# Side chains at the interface of a minibinder and a Hungatella cupin domain protein

## The starting design

The starting design was a helical minibinder of 87 residues, set against a cupin domain protein from Hungatella. Both the structures and the outcomes described here were computed, not measured.

Target sequence: MIGMMLGQIERGQSSPTINTLWKIATGLKIPLSLLLEEQSSEYTIAAAEEQNVILEDNGRMKAYPIFAYDPIRSVESFYITFEPDCKHTSDKHNDGVEEQVFVLHGSLQLVLNGKTIIVTENQAIRFHADIPHEYNNPFADSCTVYDMIFYSKNEK

Starting binder sequence: MSLKEAFRQFRARLYREVRKILKSEGDAELATDVHNAIYVASVKQILRDLGFDDPENLELNSYQKREVLSYGYYHIRKAKRFLERNQ

Co-folded model of the target and the binder:
Amino acid sequence: MIGMMLGQIERGQSSPTINTLWKIATGLKIPLSLLLEEQSSEYTIAAAEEQNVILEDNGRMKAYPIFAYDPIRSVESFYITFEPDCKHTSDKHNDGVEEQVFVLHGSLQLVLNGKTIIVTENQAIRFHADIPHEYNNPFADSCTVYDMIFYSKNEK
Amino acid sequence: MSLKEAFRQFRARLYREVRKILKSEGDAELATDVHNAIYVASVKQILRDLGFDDPENLELNSYQKREVLSYGYYHIRKAKRFLERNQ
């Protein structure tokens, strides 16, 4: 029974109850966490979920995680909205971190090392995020971006 | 936000999701045990993967706040998918 249930779990063909999985882990003297290991997939679909929003600037900046930090890929990504008058100063990242920001709607004002850069709809900017920078929306329309943060494996 | 406060929020959200999913099992002790096991494993992985070896009271800068909260939400989603598959 236990061997067959584990095989079914591995193939994704069975949905045993958590009580059953607890008994399996206890009987085999293995941590339940080994049964929680995520199976590989050819693709993953993600969405901006309101319950996961990260707020800055009194809610004028809303960052929605899309693909969380992944130590294998060393990347994470966010869907971010900036309401008019949003100002957000970011401390510098660790050495070697780069960001790529694609503007999906509106315009973004990036202040990078004191230099003001305007990135408009359908443009992207790649920059060294290990220097101080600001994300601002001084414009009348909201701004929406997809932000990818690339970590250096040697620095993490 | 401190690292301690970020983990307090993570723990509270994880507990709510585990209890919601395991409500049909009718065993509060099981839900607590499952939650604690997932919490400990997740926190160890978050600390290791994000490179935190500082005290819990470390004040997170804006990037660290997004990293910790985002990775915490990933671990909650992972736990939810596992638990929902195995109801």

The binder's third helix lay across the target's strands. From it, Tyr63 reached into a polar pocket around target His93, Glu99 and His133, while Arg66, Leu69 and Ser70 covered a patch formed by target Ile54, Pro65 and Phe78. Further along, binder Phe82 joined Val34 and Ile38 of the second helix against a hydrophobic face of the target's helices.

At each step, a script made one or more changes to the best binder so far, called the parent. A variant replaced its parent only if it was predicted to bind better.

## The third helix and its flanks

In step 1, S62K yielded a binder predicted to grip the target far less firmly than the parent. Ser62, in the third helix, had only grazed target Glu56 and the stretch from His88 to Asp91. The variant had no reliable docked structure, but a long, charged lysine may have been hard to fit so near the pocket.

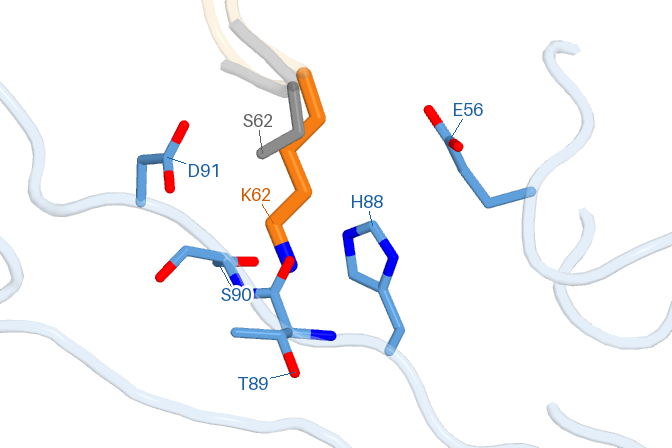
S62K laid onto the parent's pose near target Glu56, His88, Ser90 and Asp91, with the old side chain gray, the new one orange and target residues blue. The close-ups each come from a single predicted structure, whose polar contacts are dashed; the text counts only contacts that most of the models share.

The predicted outcome of step 2, L69P with N86D, was a large loss. Binder Leu69 had rested on target Ile54, and Asn86, in the binder's tail, had touched target Ile18 and Leu21 and shared a backbone hydrogen bond with Ile18. No dependable pose emerged. Proline could have disrupted the third helix, and aspartate brought charge to a hydrophobic spot, but their effects were not separated.

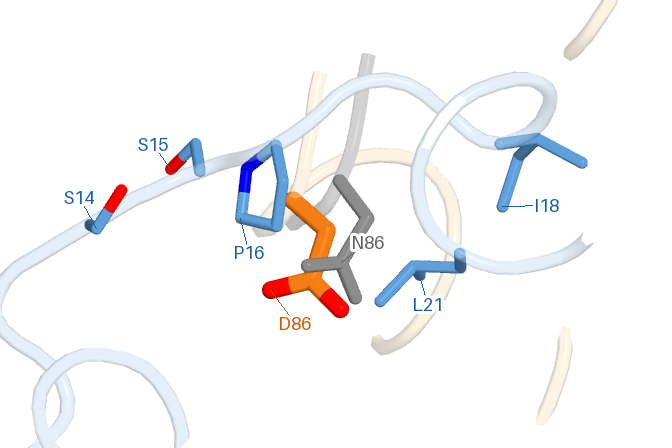
N86D laid onto the parent's pose, beside target Ser15, Ile18 and Leu21.

Relative to the parent, R13Y with N86V in step 3 was expected to bind worse. Arg13, in the first helix, had hydrogen-bonded to target Asn52, a bond that tyrosine might not reproduce. Valine kept position 86 neutral but branched close to the backbone that met target Ile18. With the pose again uncertain, either change could have been responsible.

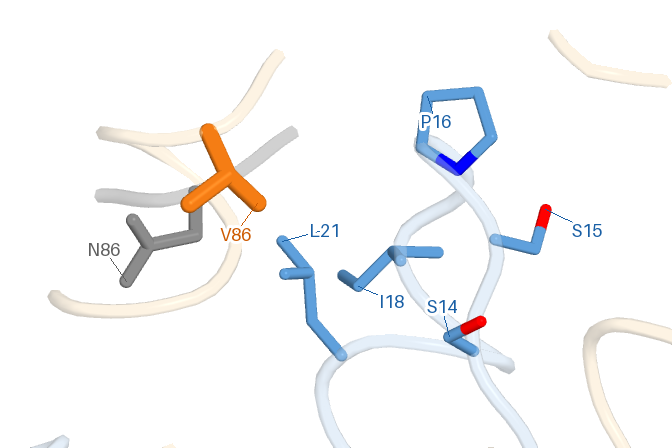
N86V with target Ser15, Pro16, Ile18 and Leu21.

Step 4 combined R66Y, E67T and F82Y, giving a much weaker predicted grip. Binder Arg66 had lain on target Ile54 and Phe78, while Glu67 had bonded to target Tyr151 and Lys156. Binder Phe82 had nestled among target Ile18, Leu21, Leu35 and Leu36, where an added hydroxyl would probably lack a partner. The variant could not be placed with confidence, and no single change could be blamed.

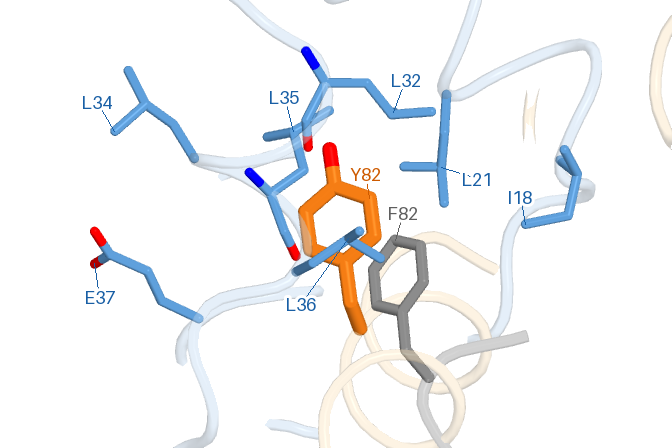
F82Y laid onto the parent's pose, among target Ile18, Leu21, Leu35 and Leu36.

## The second helix and the target surface around Tyr69

For E25D, in step 5, the computed result was a heavy loss. Glu25, at the start of the second helix, had barely reached target Asn19. Aspartate kept the charge on a shorter side chain, yet the variant had no trustworthy pose. The contacts did not explain this.

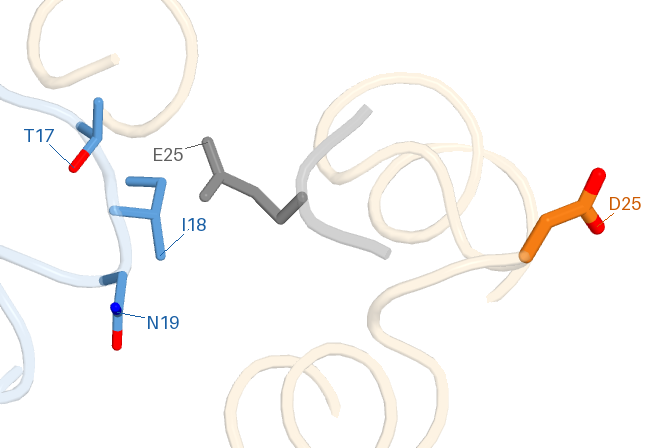
E25D laid onto the parent's pose, near target Thr17, Ile18 and Asn19.

H35F, in step 6, was predicted to bind better and became the parent. Neither histidine nor phenylalanine at this second-helix position touched the target consistently. Elsewhere, binder Phe82 gained contact with target Leu32 and binder Glu67 with target Glu76, while binder Tyr63 stopped packing against target Glu99. The benefit was presumably indirect, perhaps because the more hydrophobic ring settled the binder's helices.

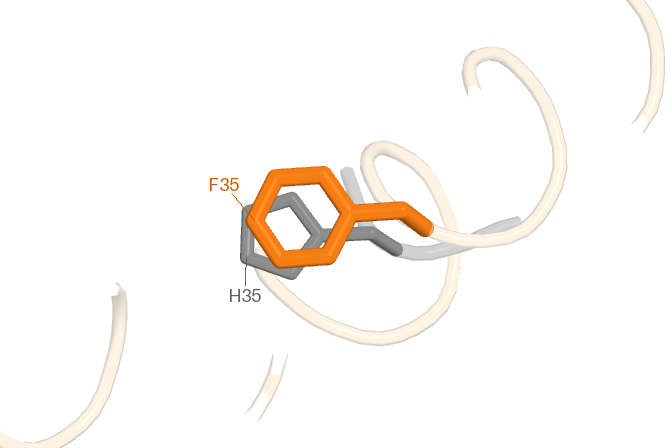
H35F, with no target residue close enough to be drawn.

Step 7 paired D53E with E67M, and the resulting binder, predicted to hold more firmly, was carried forward. Loop position 53 made no lasting contact in either form. Binder Glu67 had formed a salt bridge with target Lys156 but sat near the like charge of target Glu76. Methionine gave up the bridge and packed against target Tyr69, Glu76 and Tyr151. Relief of repulsion was a plausible cause, although E67M was never tested alone.

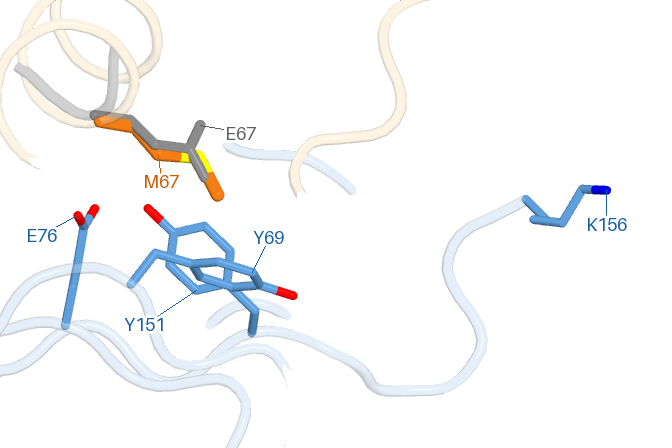
E67M among target Tyr69, Glu76, Tyr151 and Lys156.

## The strand face and its margins

D49N with S70R, in step 8, came out as a large predicted loss. Asp49, in the second helix, had touched target Pro71, and binder Ser70 had sat against target Pro65 and Phe78. No convincing pose was found. Arginine probably demanded more room than this nonpolar site offered, though D49N may have contributed.

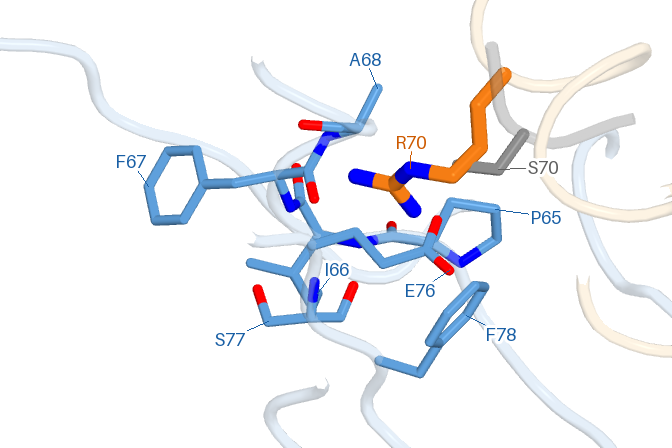
S70R laid onto the parent's pose, near target Pro65, Ala68, Glu76 and Phe78.

In step 9, R13L with Y73N was expected to bind far worse than the parent. Binder Arg13 had hydrogen-bonded to target Asn52 and the backbone of Gln51, whereas leucine made no stable contact. Binder Tyr73 had spanned target Asn52, Ile54 and Pro65, but asparagine reached only Asn52. Together, the changes appeared to strip both polar and hydrophobic support from one edge of the interface.

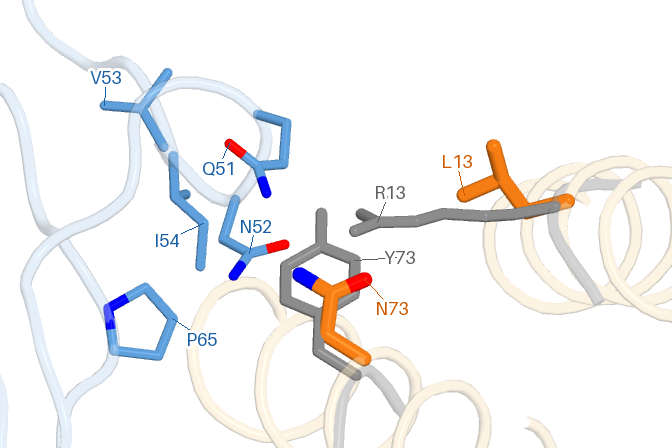
Y73N and R13L with target Gln51, Asn52, Ile54 and Pro65.

S70G alone, in step 10, produced a far looser modelled grip. Where serine had packed against target Pro65 and Phe78, glycine only skimmed target Ile54, Pro65 and Ala68. Binder Met67 also lost target Glu76, although binder Tyr63 gained target Ile149. Removing the side chain probably left a gap, and glycine may have weakened the helix too.

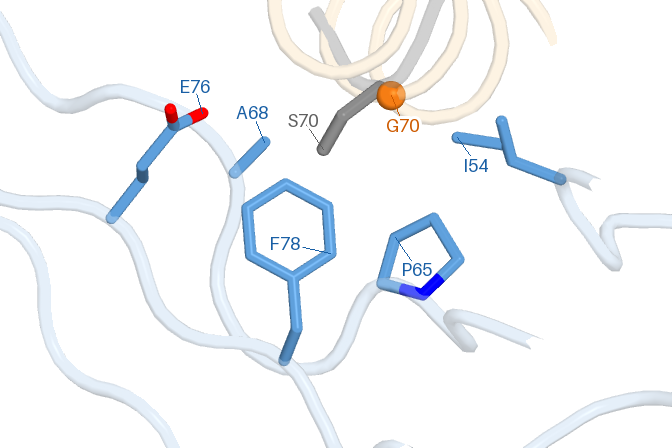
S70G with target Ile54, Pro65, Ala68 and Phe78.

The prediction for step 11, S70D with Q87F, was a steep loss. The binder's terminal Gln87 had scarcely touched target Thr17. The variant's placement was unreliable, but aspartate at position 70 would have put a charge against target Phe78 and near Glu76. Although Q87F clouded the comparison, the three replacements of Ser70 together suggested a snug site suited to a small, neutral side chain.

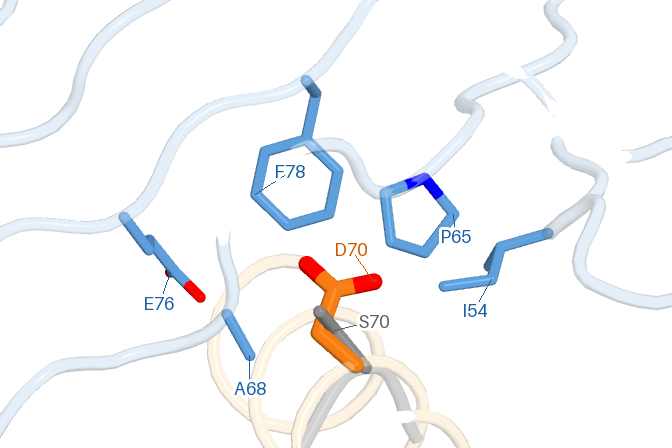
S70D laid onto the parent's pose, near target Pro65, Glu76 and Phe78.

R66F with L69N, in step 12, was predicted to bind much worse. Phenylalanine kept the arginine's contacts with target Ile54 and Phe78 and added Glu56, Met61 and Ala63. Asparagine still touched target Ile54, but offered it a polar group in place of leucine. The pose shifted, gaining contacts around target Tyr69, Asn94 and Tyr151 and losing others at Asn19, Gln51 and Pro71. Wider contact at position 66 did not necessarily mean a better fit.

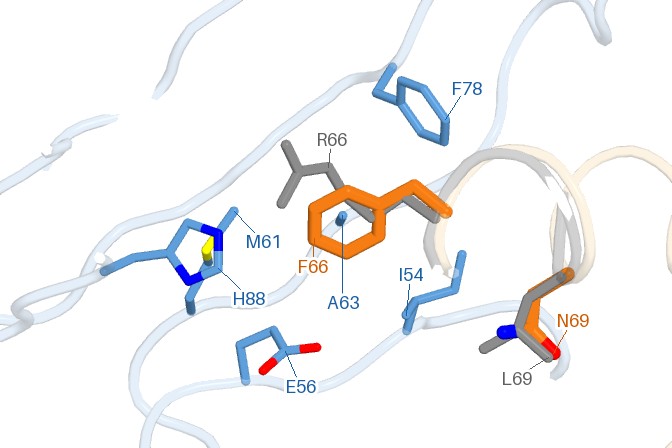
R66F and L69N with target Ile54, Glu56, Met61, Ala63 and Phe78.

Step 13 introduced L50M, Y71W and Q87E, which gave a markedly weaker predicted hold. Binder Leu50 and Tyr71 had both rested on target Tyr69. Tryptophan maintained that contact but methionine did not, and Glu87 lost the faint touch on target Thr17. Binder Lys78 also left target Leu36, and binder Asn86 lost its backbone bond to target Ile18. The cost may have been spread over several sites.

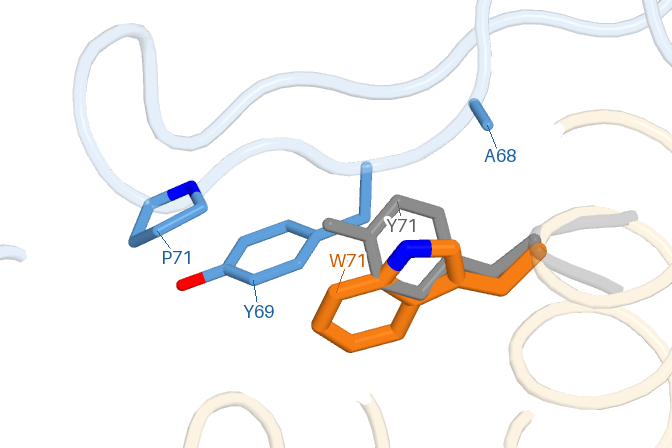
Y71W beside target Ala68, Tyr69 and Pro71.

## The polar pocket, the helical face and the periphery

V34I, S42Q and Y63H, in step 14, brought a predicted gain and were carried forward. Binder Tyr63 had hydrogen-bonded to target Glu99, His133 and Tyr135. The shorter histidine, able both to donate and to accept hydrogen bonds, bonded instead to target His93, His133 and the backbone of Asp91.

The pose shifted as well. Binder position 34 moved from target Trp22 and Leu32 to Leu21 and Ala25, while binder Gln42 just brushed target Ser33. Binder Phe35 now packed against target Leu21 and Leu36, and binder Leu30 exchanged target Asn19 for Met5. The improvement could have arisen in the pocket, on the helical face or at both.

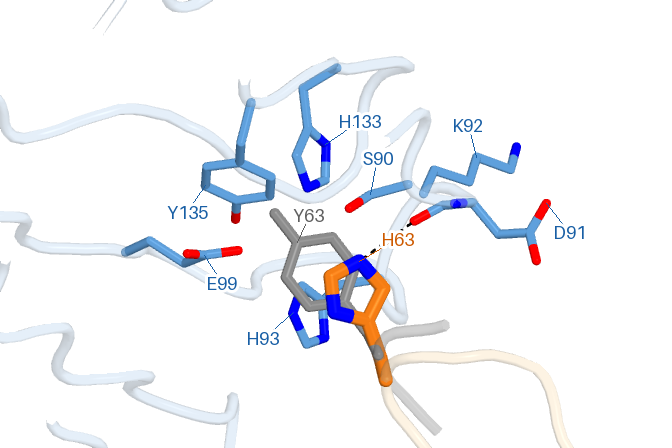
Y63H among target Asp91, His93, Glu99, His133 and Tyr135.

Relative to this parent, L22I with Y74D in step 15 was expected to bind about equally well and was not adopted. Leu22, in a binder loop, had grazed target Ile18, and isoleucine lost that touch. Aspartate at position 74 still met target Ala68, suggesting that the ring was dispensable there, although new contacts with target Thr20 and Ile24 may have compensated.

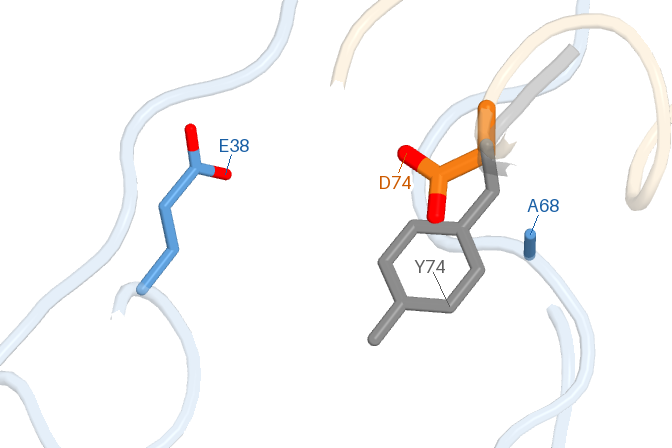
Y74D with target Glu38 and Ala68.

V43I, in step 16, left the predicted grip essentially unchanged, and the parent stayed. Neither side chain at this second-helix position engaged the target steadily, which may explain why the extra carbon was tolerated. Binder Arg77 lost its salt bridge with target Glu38 at no evident net cost.

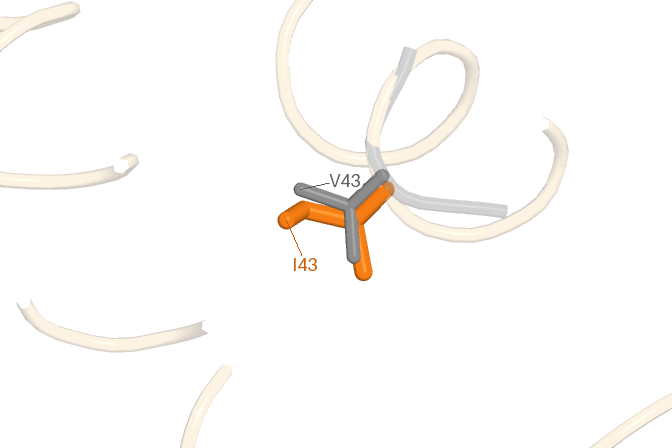
V43I, with no target residue near enough to be drawn.

## What the target favored

The best design came from step 14 and carried V34I, H35F, S42Q, D53E, Y63H and E67M. It was predicted to bind far better than the starting design, and its interface was modelled with confidence.

Final binder sequence: MSLKEAFRQFRARLYREVRKILKSEGDAELATDIFNAIYVAQVKQILRDLGFEDPENLELNSHQKRMVLSYGYYHIRKAKRFLERNQ

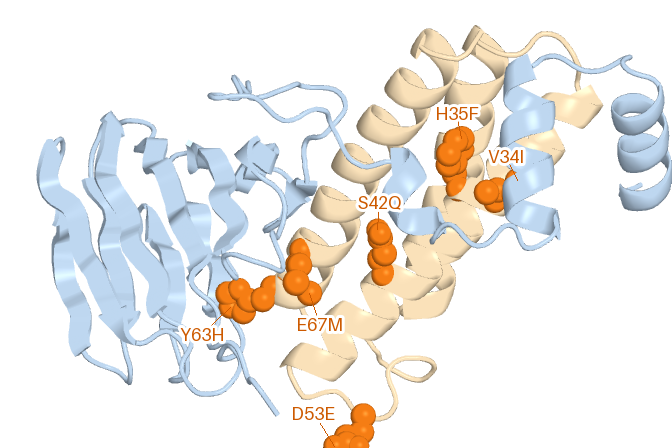
The final complex, with the target pale blue, the binder pale orange and side chains that differ from the start shown as orange spheres.

On the target's strands, the predictions favored small, neutral binder Ser70 against target Pro65 and Phe78, flanked by Arg66, Leu69 and Tyr73, which covered target Ile54. Binder Lys65 and Arg66 paired with target Glu56, and binder Arg13 supplied hydrogen bonds to target Gln51 and Asn52. The best design placed a hydrogen-bonding histidine at position 63 in the polar pocket and an uncharged methionine at position 67 beside target Glu76, though both arrived with other changes. On the target's helices, the predictions favored hydrophobic side chains at binder positions 34, 35, 38 and 82, around target Leu21 and Leu36.

The clearest changes to avoid, each tested alone, were glycine at position 70, lysine at 62 and, for unexplained reasons, aspartate at 25. Combined changes also argued, less directly, against charge or bulk at 70, aromatic rings at 66, proline or asparagine at 69, and giving up Arg13, Tyr73 or Asn86. Positions 22, 43 and 74 appeared more forgiving of the changes tried.